The target was the lasso peptide biosynthesis B2 protein from Nitrospira sp.

Target sequence: MDKGARVIKKYGLAMYITMYMILIRLGLRWLQLPKLLHLLRSSTLAASENLLGIQQVSYYTDRLLKLFPYNAKGNCLPRSLILFVFAPRYGYRVKFHCGVRKCDAGLDGHAWLTRNGEPFLESHRQIMGMVKTFSFPQD

Starting minibinder: DNNNVLLAIKAIIIVIKKGLFDVPDSEALVEELEEIMKEYEKNKLTRKEVLKKVRKLLKKYVSDEEDVDDLMSLFDFYDF

Predicted structure:
């Protein structure tokens, strides 16, 4: 029971995240980004923070996106959108951002989340020097 | 046609105002970009027409062709 139940719970979460990954990819194809974010935004927020829970979601999201890469530009956009969906369920109110920085090869673009103005499940190094070009909700 | 075109033009305006690129008459460029946004919002332009107008406009104000290509890449960044 314990081992079988843990395996079923594990694959249940991964399956749920996979479903959102598919829905987000369809949404990005058929909807404008602000419209999609409005549809993905939850007005409800879990009463208590569960850092381990959202870290587990991040782990499975990264593994799933490694198996099913989004496009040549990388996985940061779908990753950020999946985490945007799940964060409120674990007690985290987050903002979504897109931004760019200038580098030798041209503009380097990234998508990420913040919580209380700080990067959320994201390296400060990866967003250092980024100029925000879009935020949701708006600052 | 789609709000991601507007997001791309807004991103171009933001990076120009932040000084990421050397644009001597940046205020005039921003004003013309805002006019293209208004034309697009009024359904007077397609995506293809916007890209063509913006590239031509950038070539007028930005001397470095690589900088023009970099700025135009923002349309690709928002093309999901």
């Amino acid at each position: 029971m314990d081992k079988g139940a843990r395996v079923i719970k594990k694959y249940g979460l991964a399956m749920y995240i996979t479903m959102y990954m598919i829905l987000i990819r369809l949404g990005l194809r058929w909807l404008q980004l602000p419209k999609l974010l409005h549809l993905l935004r939850s007005s409800t927020l879990a009463a208590s923070e569960n850092l381990l829970g959202i870290q587990q979601v991040s782990y499975y999201t990264d593994r799933l996106l490694k198996l099913f890469p989004y496009n040549a530009k990388g996985n940061c956009l779908p990753r950020s959108l999946i985490l945007f969906v799940f964060a409120p369920r674990y007690g985290y109110r987050v903002k979504f951002h897109c931004g760019v920085r200038k580098c030798d090869a041209g503009l380097d673009g990234h998508a990420w989340l913040t919580r209380n103005g700080e990067p959320f499940l994201e390296s400060h190094r990866q967003i250092m020097g980024m100029v925000k070009t879009f935020s949701f909700p708006q600052d | 046609d789609n709000n991601n075109v507007l997001l791309a033009i807004k991103a171009i305006i933001i990076v120009i105002k932040k000084g990421l690129f050397d644009v001597p008459d940046s205020e005039a460029l921003v004003e013309e970009l805002e006019e293209i946004m208004k034309e697009y919002e009024k359904n007077k332009l397609t995506r293809k027409e916007v890209l063509k107008k913006v590239r031509k406009l950038l070539k007028k104000y930005v001397s470095d062709e690589e900088d023009v290509d970099d700025l135009m890449s923002l349309f690709d960044f928002y093309d999901f």

All structures and outcomes here were computed predictions of the binding interface, not measurements.

The first mutant put tyrosine in place of the binder's Phe21, and predicted binding improved. Both rings sat in a loop and rested against the target's Lys102 and Leu107, while the binder's Asp67 lost its salt bridge to that lysine. A hydroxyl may suit this partly polar spot, though no new hydrogen bond appeared. This became the baseline.

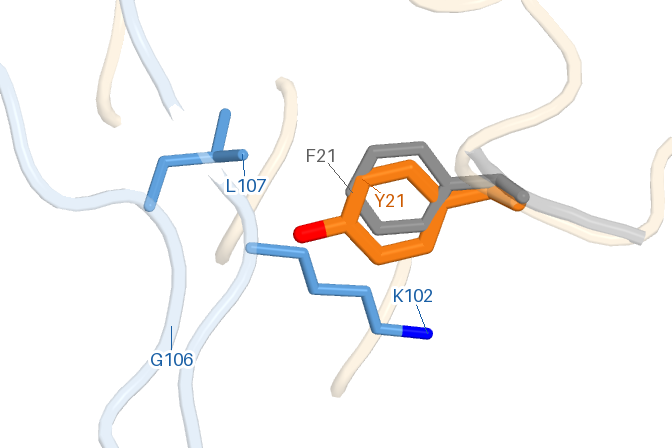
Tyrosine in place of Phe21 beside target Lys102 and Leu107, with the old side chain gray, the new one orange and the target's residues blue. Each close-up shows one of several predicted models, with close polar atoms joined by dashes; the description keeps to bonds found in a majority of the models.

Serine in place of Ala11 and tyrosine in place of Leu20 were predicted to hold the target more weakly. Ser11, in helix 1, still met the target's Thr133. The loop tyrosine kept leucine's backbone hydrogen bond to target Lys102 but traded packing on target Val131 for Arg101 and Lys102. Either substitution could have been responsible.

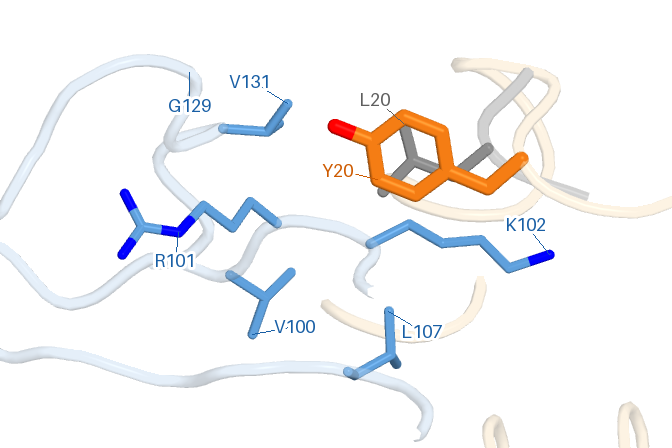
Tyrosine in place of Leu20, near target Arg101, Lys102 and Val131.

With methionine in place of Asp1 and phenylalanine in place of Tyr21, modelled binding weakened. Residue 1 only grazed the target's Arg29 and Trp30 either way. Restoring Phe21 brought back the salt bridge from binder Asp67, yet the result again favored tyrosine, although methionine may have contributed.

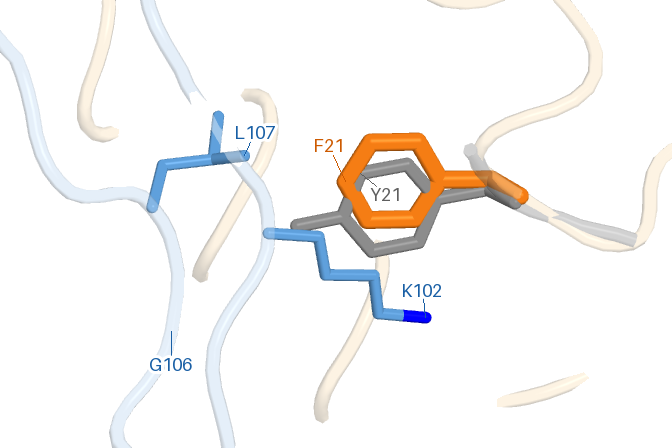
Phenylalanine in place of Tyr21, beside target Lys102 and Leu107.

Tyrosine in place of Leu7 and isoleucine in place of Tyr78 gave a far looser predicted hold than the baseline. In helix 1, Leu7 had nestled against the target's Leu33, Pro34 and Phe134; the larger tyrosine left the first two and hydrogen-bonded to target Thr133. In helix 4, Ile78 lost Tyr78's bond to that threonine and its packing on target Cys98, making a backbone bond to target Tyr70 instead. The binder's Phe80 also left target Leu33 and Leu77, suggesting a disturbed hydrophobic cluster.

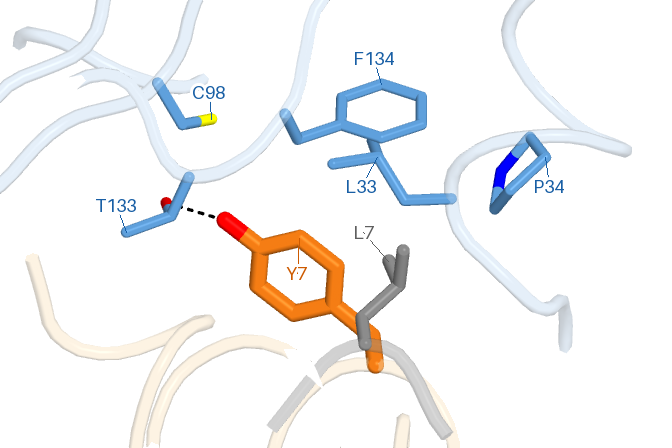
Tyrosine in place of Leu7, near target Leu33, Pro34, Thr133 and Phe134.

The mutant with leucine in place of Ile14 was predicted to perform worse than the baseline. Both isomers touched the target's Thr133 from helix 1. Isoleucine's branching may have fitted that strand better, but the contacts did not explain the difference.

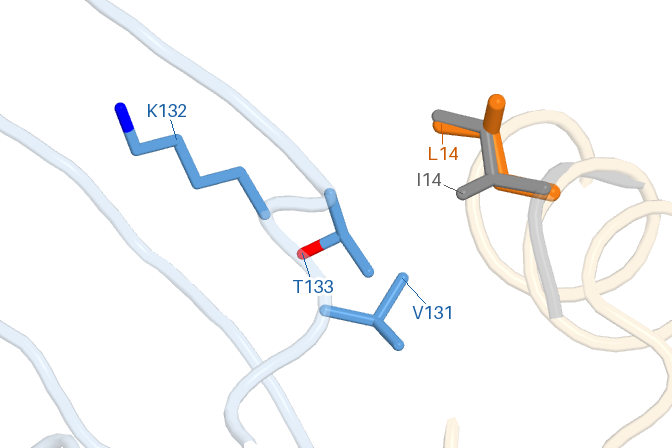
Leucine in place of Ile14, beside target Val131, Lys132 and Thr133.

After glycine went in place of Tyr21 and histidine in place of Ser73, predicted binding deteriorated sharply. The mutant could not be placed reliably on the target, so its contacts were unknown. Glycine removed the ring covering target Lys102 and Leu107, while histidine added bulk in helix 4 where serine had just brushed that leucine. Either could have upset the fit.

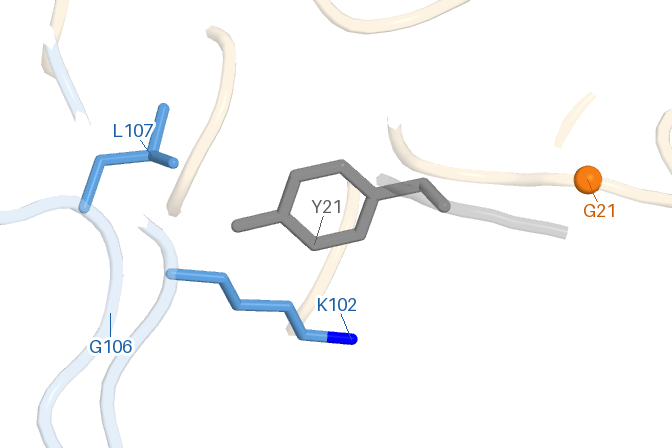
Glycine in place of Tyr21, laid onto the baseline's pose near target Lys102 and Leu107.

Leucine in place of Phe77 was expected to hold the target about equally tightly. The helix 4 phenylalanine had lain against the target's Cys98, Val100 and Gly109, whereas leucine made only glancing contacts nearby. A ring was apparently not essential here, but the baseline kept it.

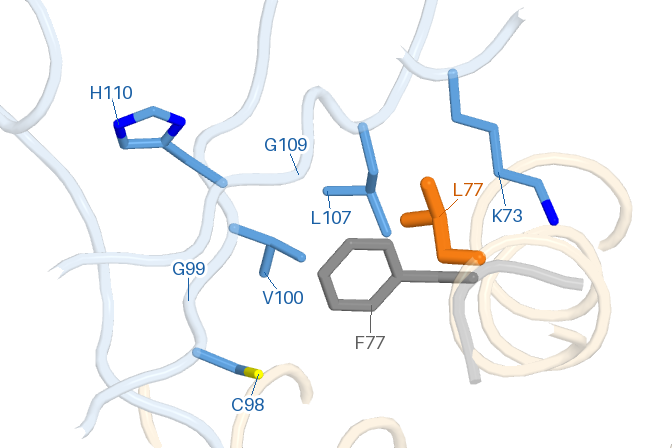
Leucine in place of Phe77, near target Cys98, Val100 and Gly109.

With proline in place of Asn2 and threonine in place of Ala11, modelled binding weakened greatly. Loop residue 2 skimmed the target's Leu28 through Leu31 before and after, and Thr11 still met target Thr133. The binder's Asp70 lost target Gly106, and its Phe80 lost target Leu33. Proline's rigidity or threonine's bulk may have shifted the fit.

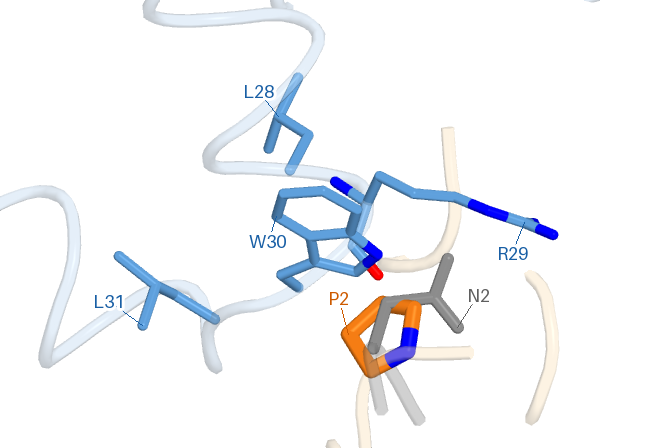
Proline in place of Asn2, near target Leu28, Arg29, Trp30 and Leu31.

Lysine in place of Asn3 and tryptophan in place of Phe77 gave a firmer predicted hold. Loop residue 3 had no lasting target contact in either form. Trp77 gave up the target's Cys98 and Val100 and lay on its Gly109 and His110, where glycine's lack of a side chain plausibly left room for a broad ring. The binder's Asn2 also gained a hydrogen bond to the backbone of target Arg29. Neither substitution was tested alone, and both entered the new baseline.

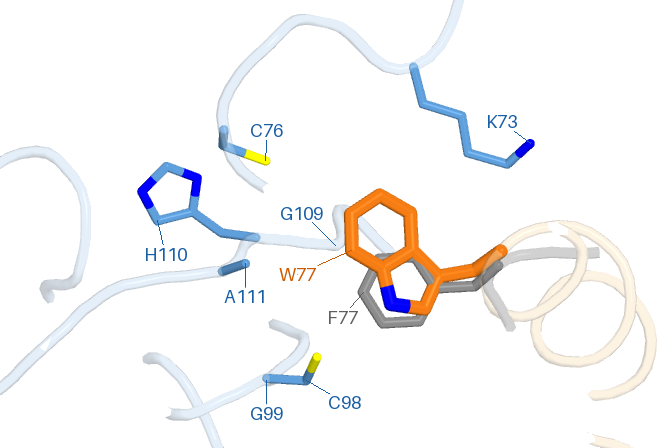
Tryptophan in place of Phe77, beside target Gly109 and His110.

The mutant with serine in place of Thr46 was predicted to perform on par with the baseline and was not kept. Neither loop residue engaged the target. The binder's Asn2 lost its contacts with target Arg29 at no evident cost.

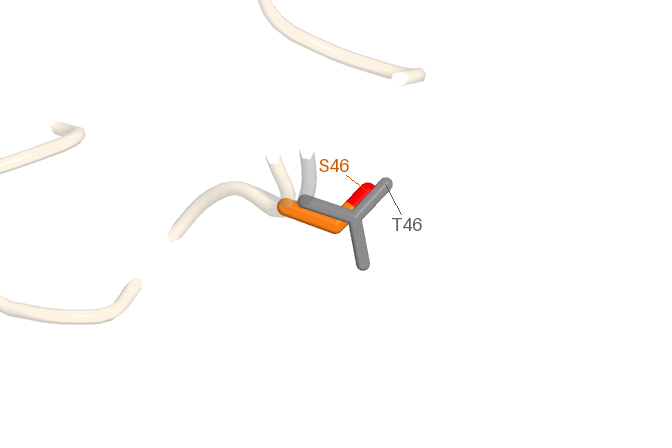
Serine in place of Thr46, with no target residue close enough to draw.

Predicted binding remained comparable with lysine in place of Glu66 and isoleucine in place of Leu74, both in helix 4. Glu66 had made no stable contact, and lysine merely skimmed the target's Asp104 through Gly106. Ile74 kept leucine's packing on target Leu107, so either aliphatic shape seemed acceptable. The baseline stood.

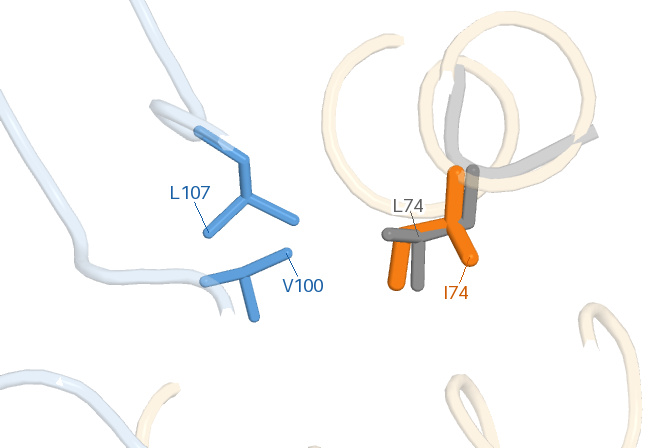
Isoleucine in place of Leu74, near target Val100 and Leu107.

Lysine in place of Glu66 alone was expected to hold the target about as tightly as the baseline, which again stayed. This time lysine hydrogen-bonded to the backbone of target Asp104. Such a peripheral bond probably offers little over bonding to water.

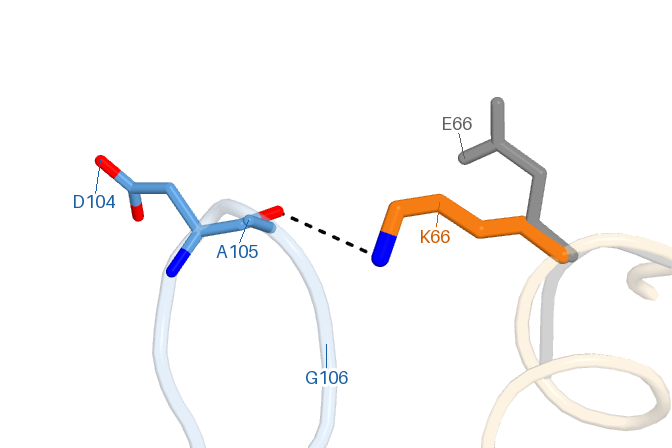
Lysine in place of Glu66, near target Asp104, Ala105 and Gly106.

With alanine in place of Lys53, modelled binding held steady. This helix 3 position had no regular contact with the target before or after. The binder's Asn2 let go of target Arg29 and Leu31, again with little consequence, and the substitution was dropped.

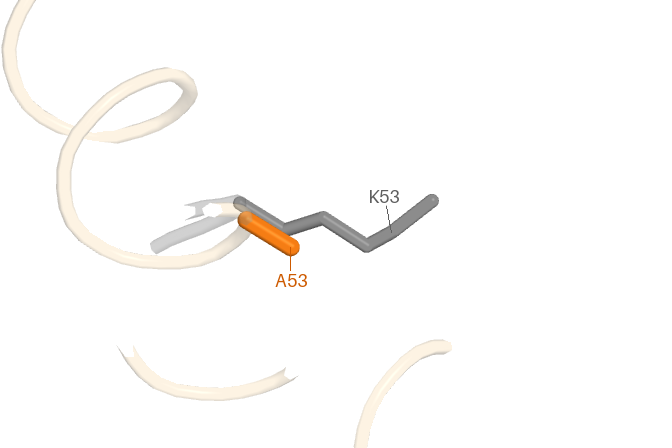
Alanine in place of Lys53, with no target residue close enough to draw.

Glutamate in place of Lys18 and lysine in place of Glu66 left the predicted hold neither firmer nor looser. Glu18 rested on the target's Val131 from helix 1 as lysine had, suggesting that the side chain's carbon stem mattered more than its charge. Lys66 only brushed the target's Asp104 loop. Neither was retained.

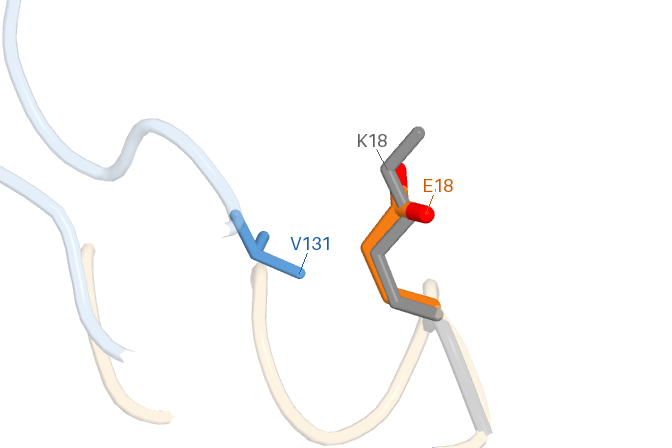
Glutamate in place of Lys18, beside target Val131.

The mutant with asparagine in place of Ala11 and leucine in place of Tyr78 was predicted to perform far worse than the baseline. Asn11 still touched the target's Thr133. Leu78 could not replace tyrosine's hydrogen bond to that threonine, and it left target Cys98 for Leu33. Both positions had figured in earlier losses, so the cause remained ambiguous.

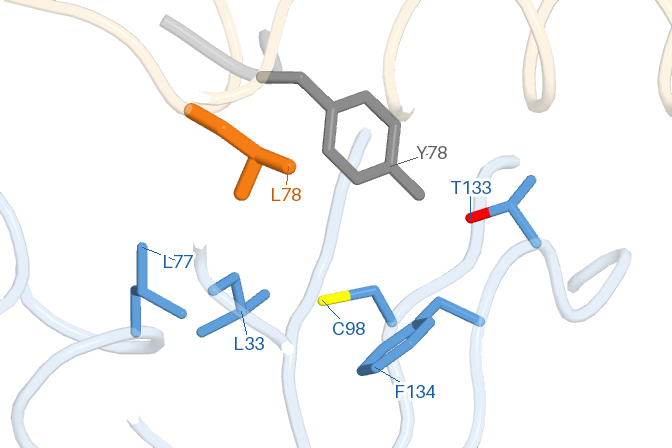
Leucine in place of Tyr78, near target Leu33, Cys98 and Thr133.

Predicted binding remained comparable with leucine in place of Val5, which was not adopted. Neither residue engaged the target from helix 1. The binder's Lys3 took over Asn2's bond to the backbone of target Arg29, suggesting an adaptable N-terminus.

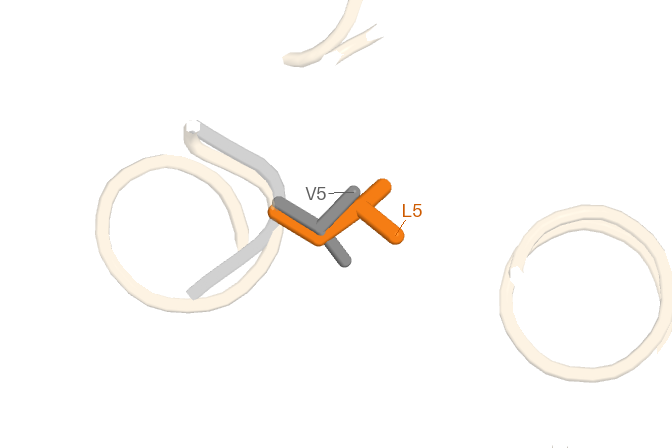
Leucine in place of Val5, with no target residue close enough to draw.

The best design overall carried Lys3, Tyr21 and Trp77. It had a confidently modelled interface and was predicted to bind better than the start.

Final sequence: DNKNVLLAIKAIIIVIKKGLYDVPDSEALVEELEEIMKEYEKNKLTRKEVLKKVRKLLKKYVSDEEDVDDLMSLFDWYDF

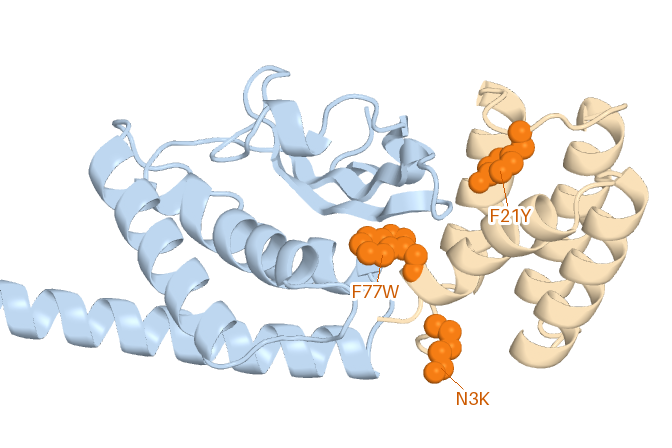
The final complex, with the target pale blue, the binder pale orange and side chains differing from the start as orange spheres.

The predictions favored an interface carried by the binder's helix 1, helix 4 and adjoining loops. In helix 1, that meant leucine at 7 against the target's Leu33, Pro34 and Phe134, with a small alanine at 11 and isoleucine at 14 against its Thr133. In the following loop, they favored Leu20 on target Val131 and tyrosine at 21 over target Lys102 and Leu107. Helix 4 did best with an aliphatic residue at 74, tryptophan at 77 (alongside Lys3) over target Gly109 and His110, and Tyr78 bonding to target Thr133. Binder Phe80, never varied, covered target Leu28, Leu33 and Leu77.

The models argued against leucine at 14 and, less certainly because these came in pairs, against larger polar residues at 11, aliphatic residues at 78, tyrosine at 7 or 20, proline at 2, and glycine at 21 with histidine at 73. The substitutions tried at 5, 18, 46, 53 and 66 made little predicted difference.